# Side-chain swaps in a nanobody against a bacterial plasmid stabilization system protein

Target, a bacterial plasmid stabilization system protein: MEFHIELTELALEMIGAIKDRREQQGIIHRIQKLKREPLQQGKPLTGDLKGLYSVRAVGQRYRVVYQVKSEKIIVVVVGVGRRKEGDKKDVYTLLKKLLERPDG

Starting nanobody: EVQLVESGGGLVKPGGSLRLSCAASGFNFILSILAWFRQAPGKEREFVSAINVLDDTKYADSVKGRFTISRDNAKNSLYLQMNSLRAEDTAVYYCAARKGIVKLSEMGYWGQGTLVTVSS

A model of the two together, with the target as the first chain:
């Protein structure tokens, strides 16, 4: 069963900000693998990012963060970035801010 | 400067094959949606095929099963393999590109075209 993959505008912007072209291609290749068994590949996230999954890309440098809409057979890639715990440029930290709701 | 340069057009007999190429530069090829359109004499330009950032493909009904679109991100090149050609495939073929959006009517960049003539 192959899922259709969608990239959000934010995810495309985050990939586009990566200057190394080989890394961009590696990330695209990693995303393509999510077409099959996306729930079995990724680690579920917790806290403010609960409901999302992540996989590593380009070795361990990058994380691809995605949502799986199983009823529609769709994967939505919501962000891509480096994992730098404690850094404001950390992909999870950036996504928490950008996905934050006013009622929270 | 954005450039899309088509090549590989020519004269071919019905039932024959051609492979079109499009060399791209001046924009982020990897993150672009790429497409082939064609325009026959006296007709409006029509959609032939598209390929998105993730290599998902779409084809006009008139070419399904005969044409294959592909891309090579390492060479910044888009291809159209055309098999089982028919006289009605005669047209100028155009390479087109746009950043990340699926709407094909909003292609932002266009090549100058390559002529394909299918004739006995």
């Amino acid at each position: 069963m192959e899922f259709h993959i969608e990239l959000t505008e934010l995810a495309l912007e985050m990939i586009g900000a990566i200057k190394d072209r080989r890394e961009q291609q590696g990330i695209i290749h990693r995303i393509q693998k999510l077409k099959r068994e996306p729930l079995q590949q990724g680690k579920p996230l917790t806290g403010d990012l609960k409901g999302l999954y992540s996989v590593r890309a380009v070795g361990q440098r990058y994380r691809v963060v995605y949502q799986v809409k199983s009823e529609k057979i769709i994967v939505v890639v919501v962000g891509v970035g480096r994992r730098k715990e404690g850094d404001k440029k950390d992909v999870y930290t950036l996504l928490k801010k950008l996905l934050e709701r006013p009622d929270g | 400067e954005v450039q899309l340069v088509e090549s590989g057009g020519g004269l071919v007999k019905p039932g024959g094959s051609l492979r079109l190429s499009c060399a791209a530069s001046g924009f982020n090829f990897i993150l672009s949606i790429l497409a082939w359109f064609r325009q026959a004499p006296g007709k409006e330009r029509e959609f032939v095929s598209a390929i998105n950032v993730l290599d998902d493909t779409k084809y006009a009904d008139s070419v399904k099963g005969r044409f294959t679109i592909s891309r090579d991100n390492a060479k910044n090149s888009l291809y159209l393999q055309m098999n089982s050609l028919r006289a009605e495939d005669t047209a100028v073929y155009y390479c087109a590109a746009r950043k990340g959006i699926v709407k094909l009517s909003e292609m932002g960049y266009w090549g100058q075209g390559t002529l394909v003539t299918v004739s006995s």

The site lay across the target's helices and an adjoining strand. Its hydrophobic residues, including Ile5, Leu7, Ile15 and Ile31, were accompanied by polar Gln25 and Gln32 and positively charged Arg21 and Lys35. The nanobody met them with its CDR1 and CDR2 loops and framework residues Asn73 and Asn76.

All structures and binding effects here were computed, not measured. Each mutant carried swaps in the binder and was compared with the template, the best design up to that point. Numbering runs sequentially along each chain, without an antibody scheme.

## 1. Asp56Ala

Asp56, in CDR2, formed a salt bridge with target Lys35. After Asp56Ala, the interface was predicted to be less stable, and the template was kept. The mutant could not be placed reliably, but alanine has no charge, so losing the ion pair was the likely cost.

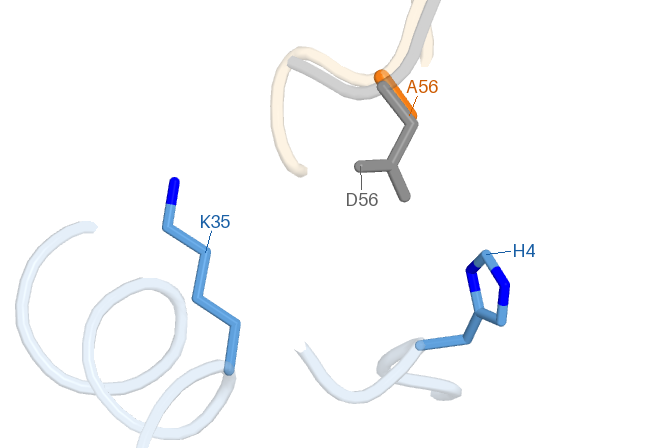
Asp56Ala beside target His4 and Lys35, with the old side chain gray, the new one orange and target residues blue. These views use one predicted model apiece and draw its polar contacts as dashes; only those that persist from model to model count as bonds in the text.

## 2. Phe29Glu/Leu31Trp

In CDR1, Phe29 grazed target Arg21, and Leu31 rested against target Ile15. With these swaps, predicted binding suffered greatly, and both were dropped. No dependable binding geometry emerged. Tryptophan may have been too bulky, or losing the phenylalanine may have unsettled the loop.

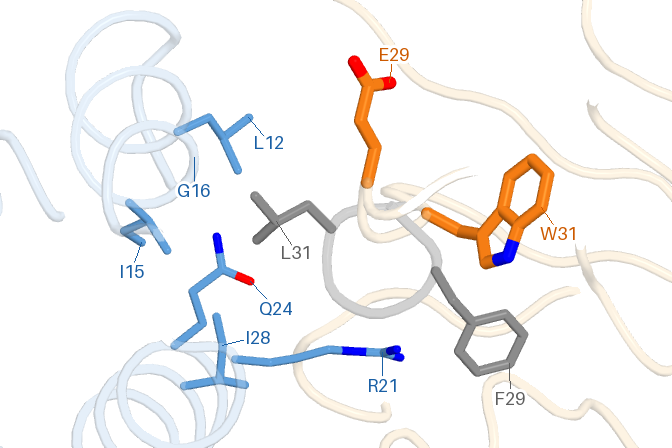
Phe29Glu/Leu31Trp laid onto the template's pose, near target Ile15, Arg21 and Ile28.

## 3. Asp55Gly

Asp55, in CDR2, hydrogen-bonded to target Gln32. The swap counted as neutral for predicted binding, so the template stayed. Gly55 only brushed Gln32, suggesting that the hydrogen bond was worth little, as is common where water competes for polar groups.

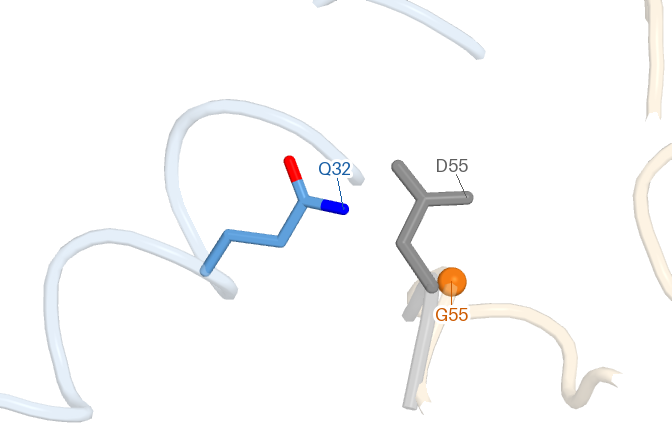
Asp55Gly beside target Gln32.

## 4. Asn28Thr/Leu31Gln

In CDR1, Asn28 lightly touched target Gln24, while Leu31 lay against target Ile15. This mutant was predicted to be a far weaker binder than the template and was set aside. Its placement was uncertain. A polar amide would be a poor partner for isoleucine, although the two swaps' effects could not be separated.

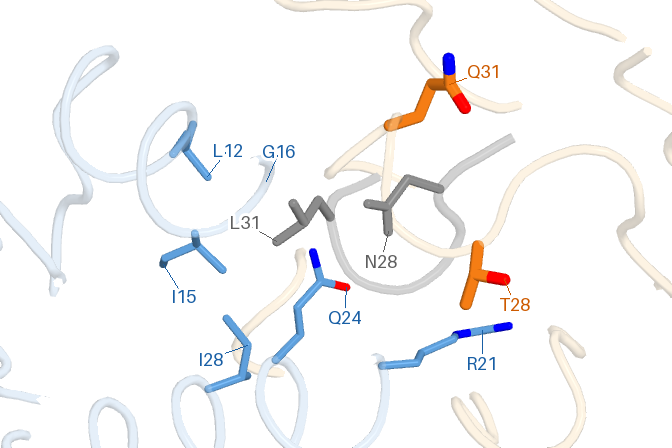
Asn28Thr/Leu31Gln laid onto the template's pose, near target Ile15, Gln24 and Ile28.

## 5. Phe29Gln/Ile30Trp

Both CDR1 residues met target Arg21, Phe29 marginally and Ile30 through close packing. The modelled mutant engaged the target less strongly than the template, which was retained. Its contacts remained unresolved. Tryptophan may have fitted awkwardly against the arginine, or glutamine may have supported the loop less well than phenylalanine.

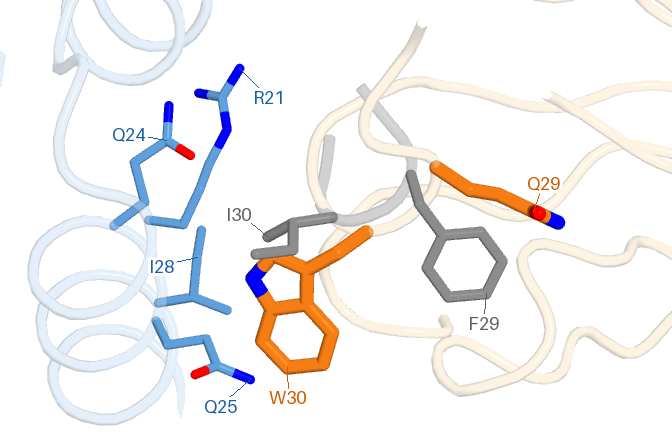
Phe29Gln/Ile30Trp with target Arg21, Gln24, Gln25 and Ile28.

## 6. Leu31Phe

Here Leu31, the CDR1 partner of target Ile15, was changed alone. Following Leu31Phe, the target was expected to be bound far worse, and leucine stayed. No trustworthy arrangement was found. Since phenylalanine is also hydrophobic, the position probably depended on leucine's size and branched shape.

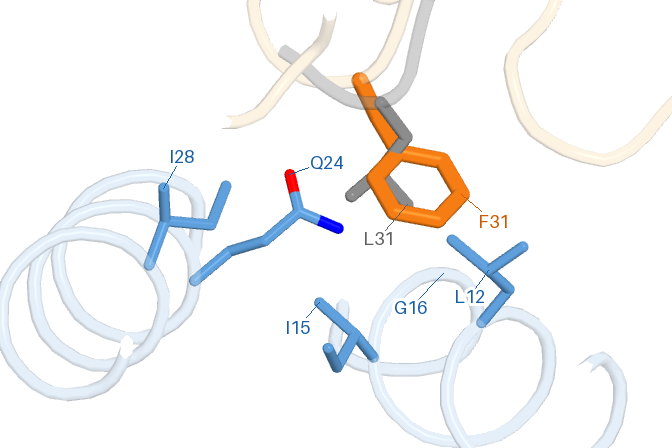
Leu31Phe among target Leu12, Ile15, Gly16, Gln24 and Ile28.

## 7. Asn28Ser

Asn28 made only glancing contact with target Gln24. After Asn28Ser, the computed interface was about as stable as before, and the template stood. Ser28 had no lasting partner, while binder Ile30 shifted from target Arg21 to Gln24 and Ile28. The asparagine apparently contributed little in this template.

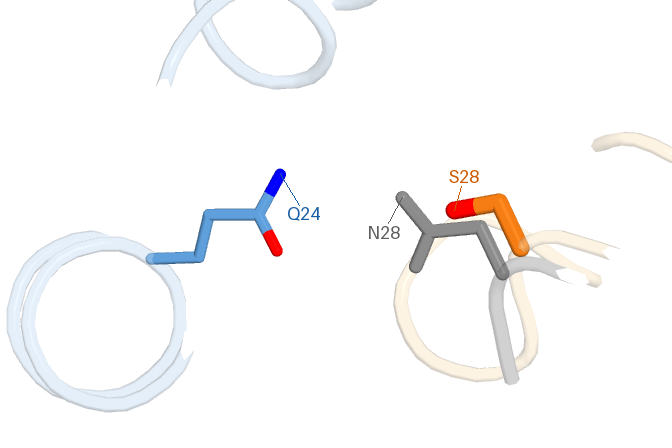
Asn28Ser beside target Gln24.

## 8. Leu54Tyr/Asp55His

Leu54, in CDR2, nestled among target Ile5, Leu7, Ile31 and Gln32. Its backbone hydrogen-bonded to Gln32, as did its neighbour Asp55. Modelled binding suffered heavily, and neither swap was kept. The complex was poorly defined. Because position 55 had tolerated glycine, crowding by tyrosine seemed the likelier cause, though histidine may have contributed.

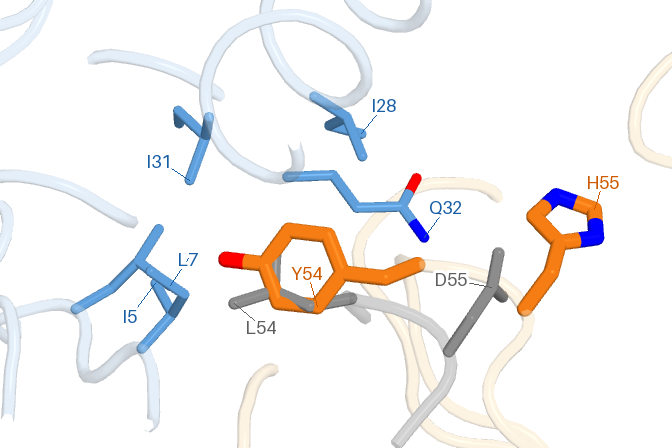
Leu54Tyr/Asp55His with target Ile5, Leu7, Ile28, Ile31 and Gln32.

## 9. Leu31Glu/Asp56Phe

Leu31 leaned on target Ile15, and Asp56 paired with target Lys35. The swaps amounted to a large loss in predicted binding and were discarded. New contacts could not be assigned. Placing a charge against a hydrophobic surface and removing a salt bridge could each have done harm.

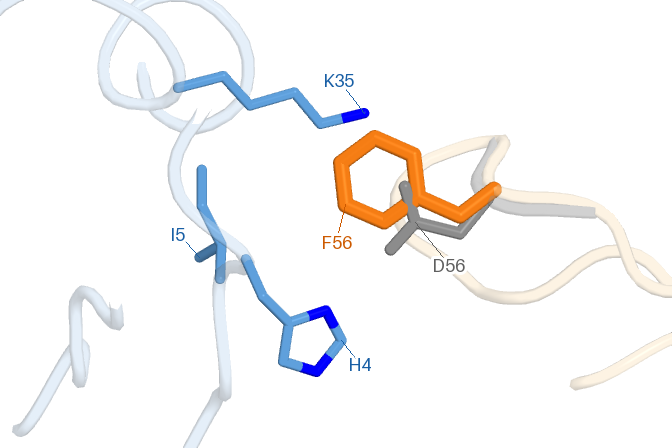
Asp56Phe laid onto the template's pose, near target His4, Ile5 and Lys35.

## 10. Asn28His/Leu54Tyr

Asn28 skimmed target Gln24, whereas Leu54 sat against target Ile5, Leu7, Ile31 and Gln32. The mutant was computed to be a much weaker binder, leaving the template unchanged. It had no convincing placement. Tyr54 was shared with mutant 8, which cast suspicion on its ring without isolating it.

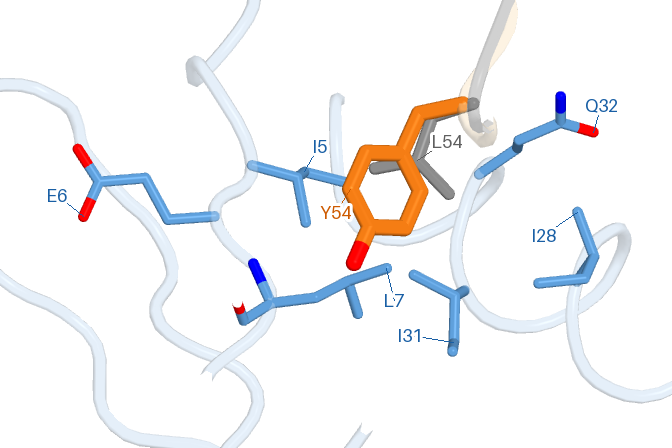
Leu54Tyr laid onto the template's pose, near target Ile5, Leu7, Ile31 and Gln32.

## 11. Arg98Lys/Val102Asp

Neither Arg98 nor Val102, both in CDR3, touched the target consistently. In the prediction, this mutant engaged the target more strongly, and it became the template. Lys98 and Asp102 also lacked steady partners, so direct contacts did not explain the gain. An effect on loop shape or overall charge was possible.

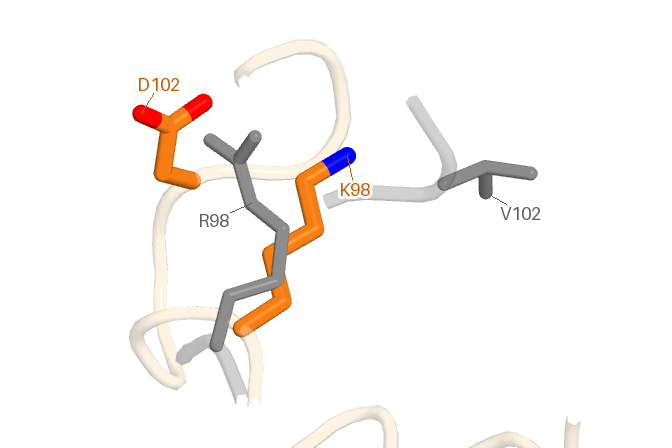
Arg98Lys/Val102Asp, with the old binder laid onto the new pose and no target residue close enough to draw.

## 12. Leu54Gln

In the new template, Leu54 contacted target Ile28 as well as Ile5, Leu7, Ile31 and Gln32. Following Leu54Gln, the target was predicted to be bound far worse, and the swap was rejected. The geometry was uncertain. Glutamine is near leucine in size, so burying its polar amide among hydrocarbon side chains was the probable penalty.

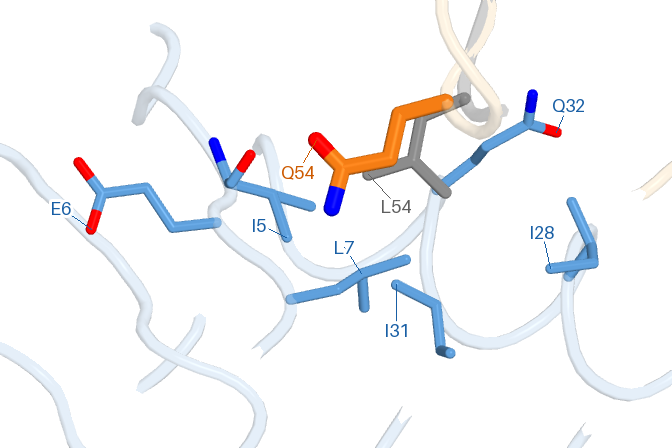
Leu54Gln laid onto the template's pose, near target Ile5, Leu7, Ile28 and Ile31.

## 13. Leu54Trp

Leu54 occupied the same hydrophobic patch, its backbone bonded to target Gln32. After Leu54Trp, the modelled interface was far less stable, and leucine remained. The contacts could not be established. Tryptophan offers ample nonpolar surface, so the result suggested limited room, in keeping with both tyrosine mutants.

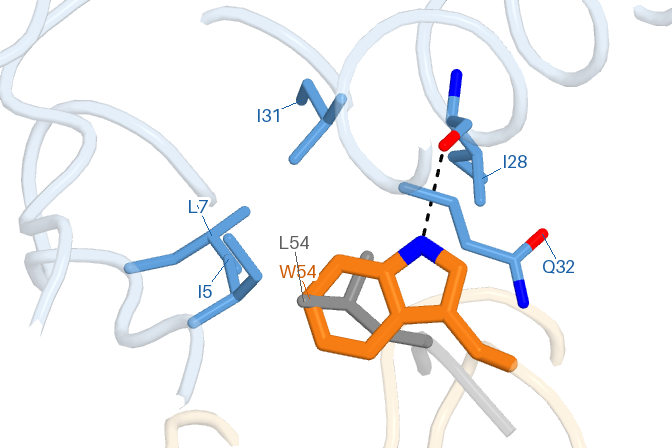
Leu54Trp among target Ile5, Leu7, Ile28, Ile31 and Gln32.

## 14. Lys99Gln/Leu104Ser

Lys99 and Leu104, in CDR3, had no persistent contact with the target. With these swaps, predicted binding improved, and both were carried forward. Neither new residue found a steady partner, and binder Ile30 lost a contact with target Gln25. The contacts thus left the gain unexplained, and neither swap could be credited alone.

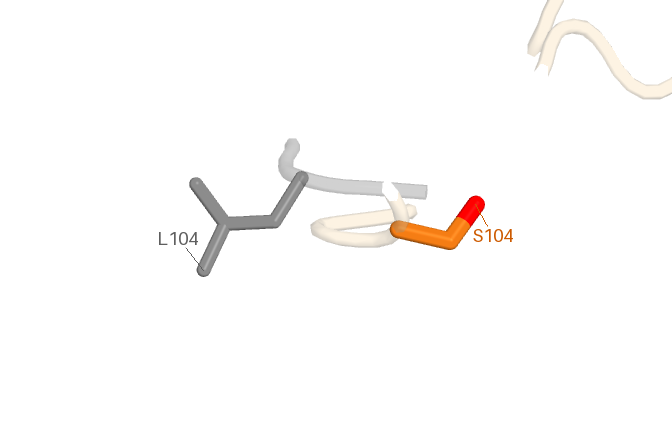
Leu104Ser, with the old binder laid onto the new pose and no target residue within drawing range.

## 15. Gly100Ala

Gly100, in CDR3, just reached target Leu12. The swap was a gain for predicted binding and joined the template. Ala100 packed against Leu12, and further links appeared: a hydrogen bond from binder Asn28 to target Gln24, another from the binder's Leu54 backbone to target Lys35, and a salt bridge from binder Lys103 to target Glu9. The added methyl group probably filled a small gap and may also have stiffened the loop.

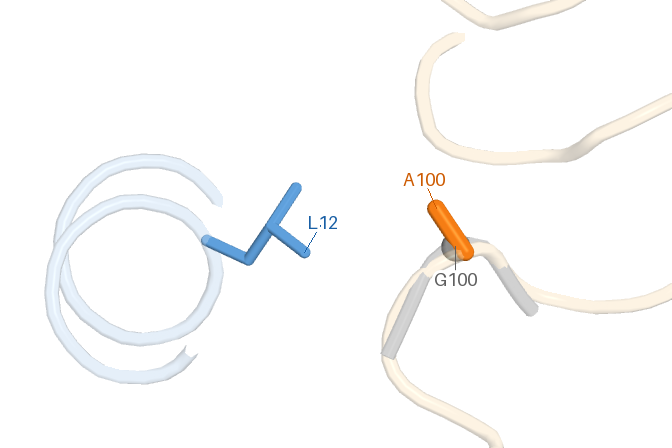
Gly100Ala beside target Leu12.

## 16. Val53Thr

Val53, in CDR2, rested on target Ile28. The mutant was predicted to be about as effective a binder as the template and was not adopted. Thr53 only grazed target Leu7, Ile28 and Gln32. Binder Asn28 lost its bond to target Gln24, while the binder's Asn73 backbone and Asn76 gained hydrogen bonds to target Arg21. These changes may have cancelled out.

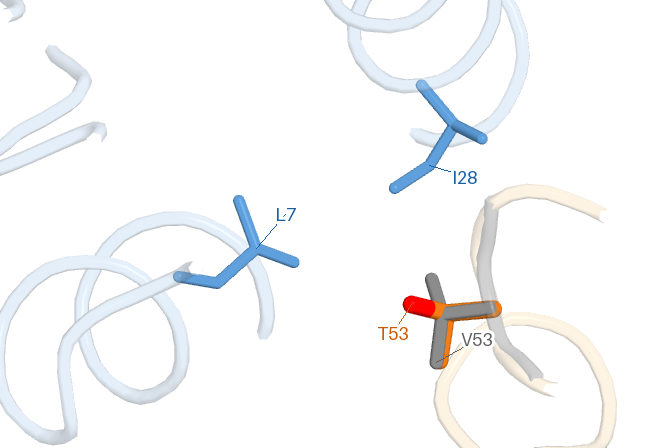
Val53Thr with target Leu7 and Ile28.

## 17. Leu31Tyr/Asp56Glu

Leu31 now lay against target Ile15 and Ile28, and Asp56 still paired with target Lys35. The modelled mutant engaged the target far less strongly, so the template was kept.

Tyr31 hydrogen-bonded to the backbone of target Leu12 and contacted Ile15, Gly16, Gln24 and Ile28. Glu56 bonded to target His4 and the Ile5 backbone in place of Lys35. Binder Lys103 gained packing against target Glu9 and a salt bridge to Glu13. However, binder Ile30, Val53 and Ala100 lost their packing against target Arg21, Ile28 and Leu12, respectively. The larger side chains may have displaced the loops, costing more than the new bonds repaid.

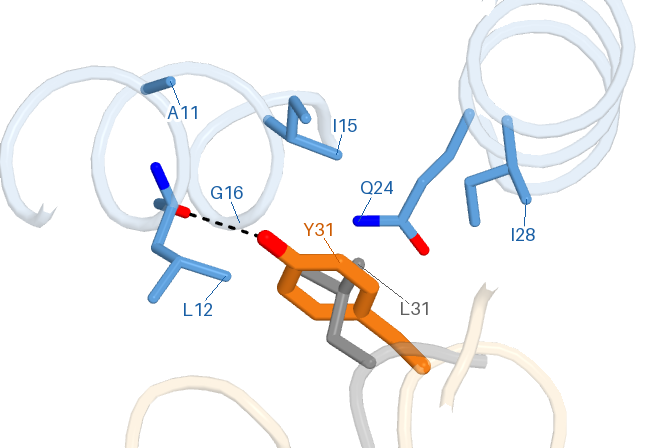
Leu31Tyr among target Leu12, Ile15, Gly16, Gln24 and Ile28.

## 18. Asp55Gly

Asp55 still hydrogen-bonded to target Gln32 in the current template. Following Asp55Gly, the target was expected to be bound about as well, and aspartate was retained. As in mutant 3, glycine scarcely reached Gln32, again implying a dispensable bond.

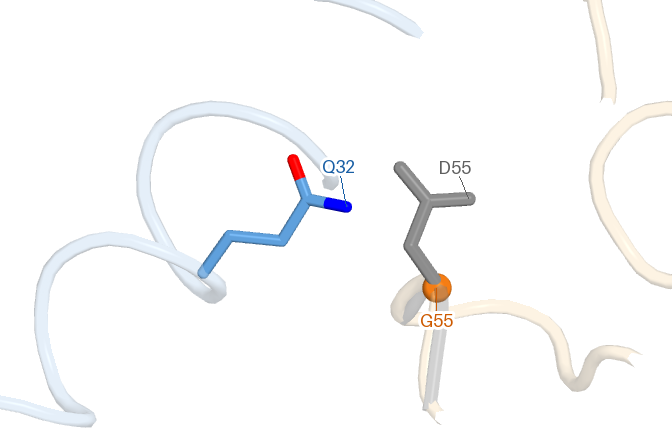
Asp55Gly next to target Gln32.

## The best design

Mutant 15 was the best overall, combining Arg98Lys/Lys99Gln/Gly100Ala/Val102Asp/Leu104Ser, all in CDR3. It was predicted to bind far better than the starting nanobody, and its interface was modelled with confidence.

Its sequence: EVQLVESGGGLVKPGGSLRLSCAASGFNFILSILAWFRQAPGKEREFVSAINVLDDTKYADSVKGRFTISRDNAKNSLYLQMNSLRAEDTAVYYCAAKQAIDKSSEMGYWGQGTLVTVSS

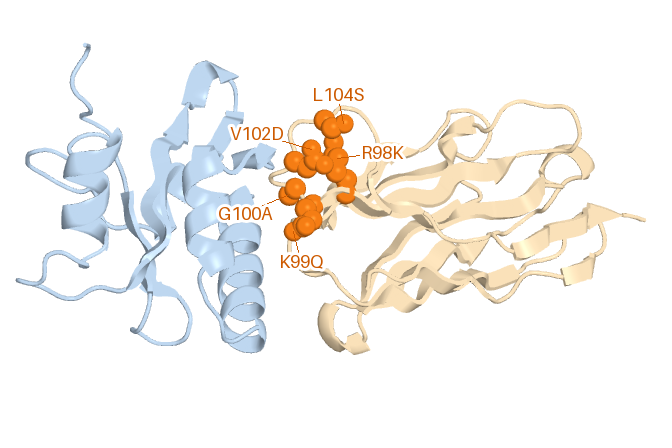
The whole final complex, with the target pale blue, the binder pale orange and side chains that differ from the start as orange spheres.

## What the target wants from a binder

The predictions favored leucine at two binder positions: 31, against target Ile15 and Ile28, and 54, among target Ile5, Leu7, Ile31 and Gln32. They also favored aspartate at 56, opposite target Lys35, and alanine over glycine at 100, against target Leu12. In the best design, binder Ile30 met target Arg21, binder Ile101 covered target Glu9, Leu12 and Glu13, and binder Lys103 paired with target Glu9, though none of these was tested alone.

The binder pairs Lys98 with Asp102 and Gln99 with Ser104 were favored despite making no steady target contact. Binder positions 28, 53 and 55 accepted serine, threonine and glycine, respectively. The predictions argued against removing the charge at 56, against Phe29Gln/Ile30Trp, and above all against aromatic or polar replacements for Leu31 and Leu54.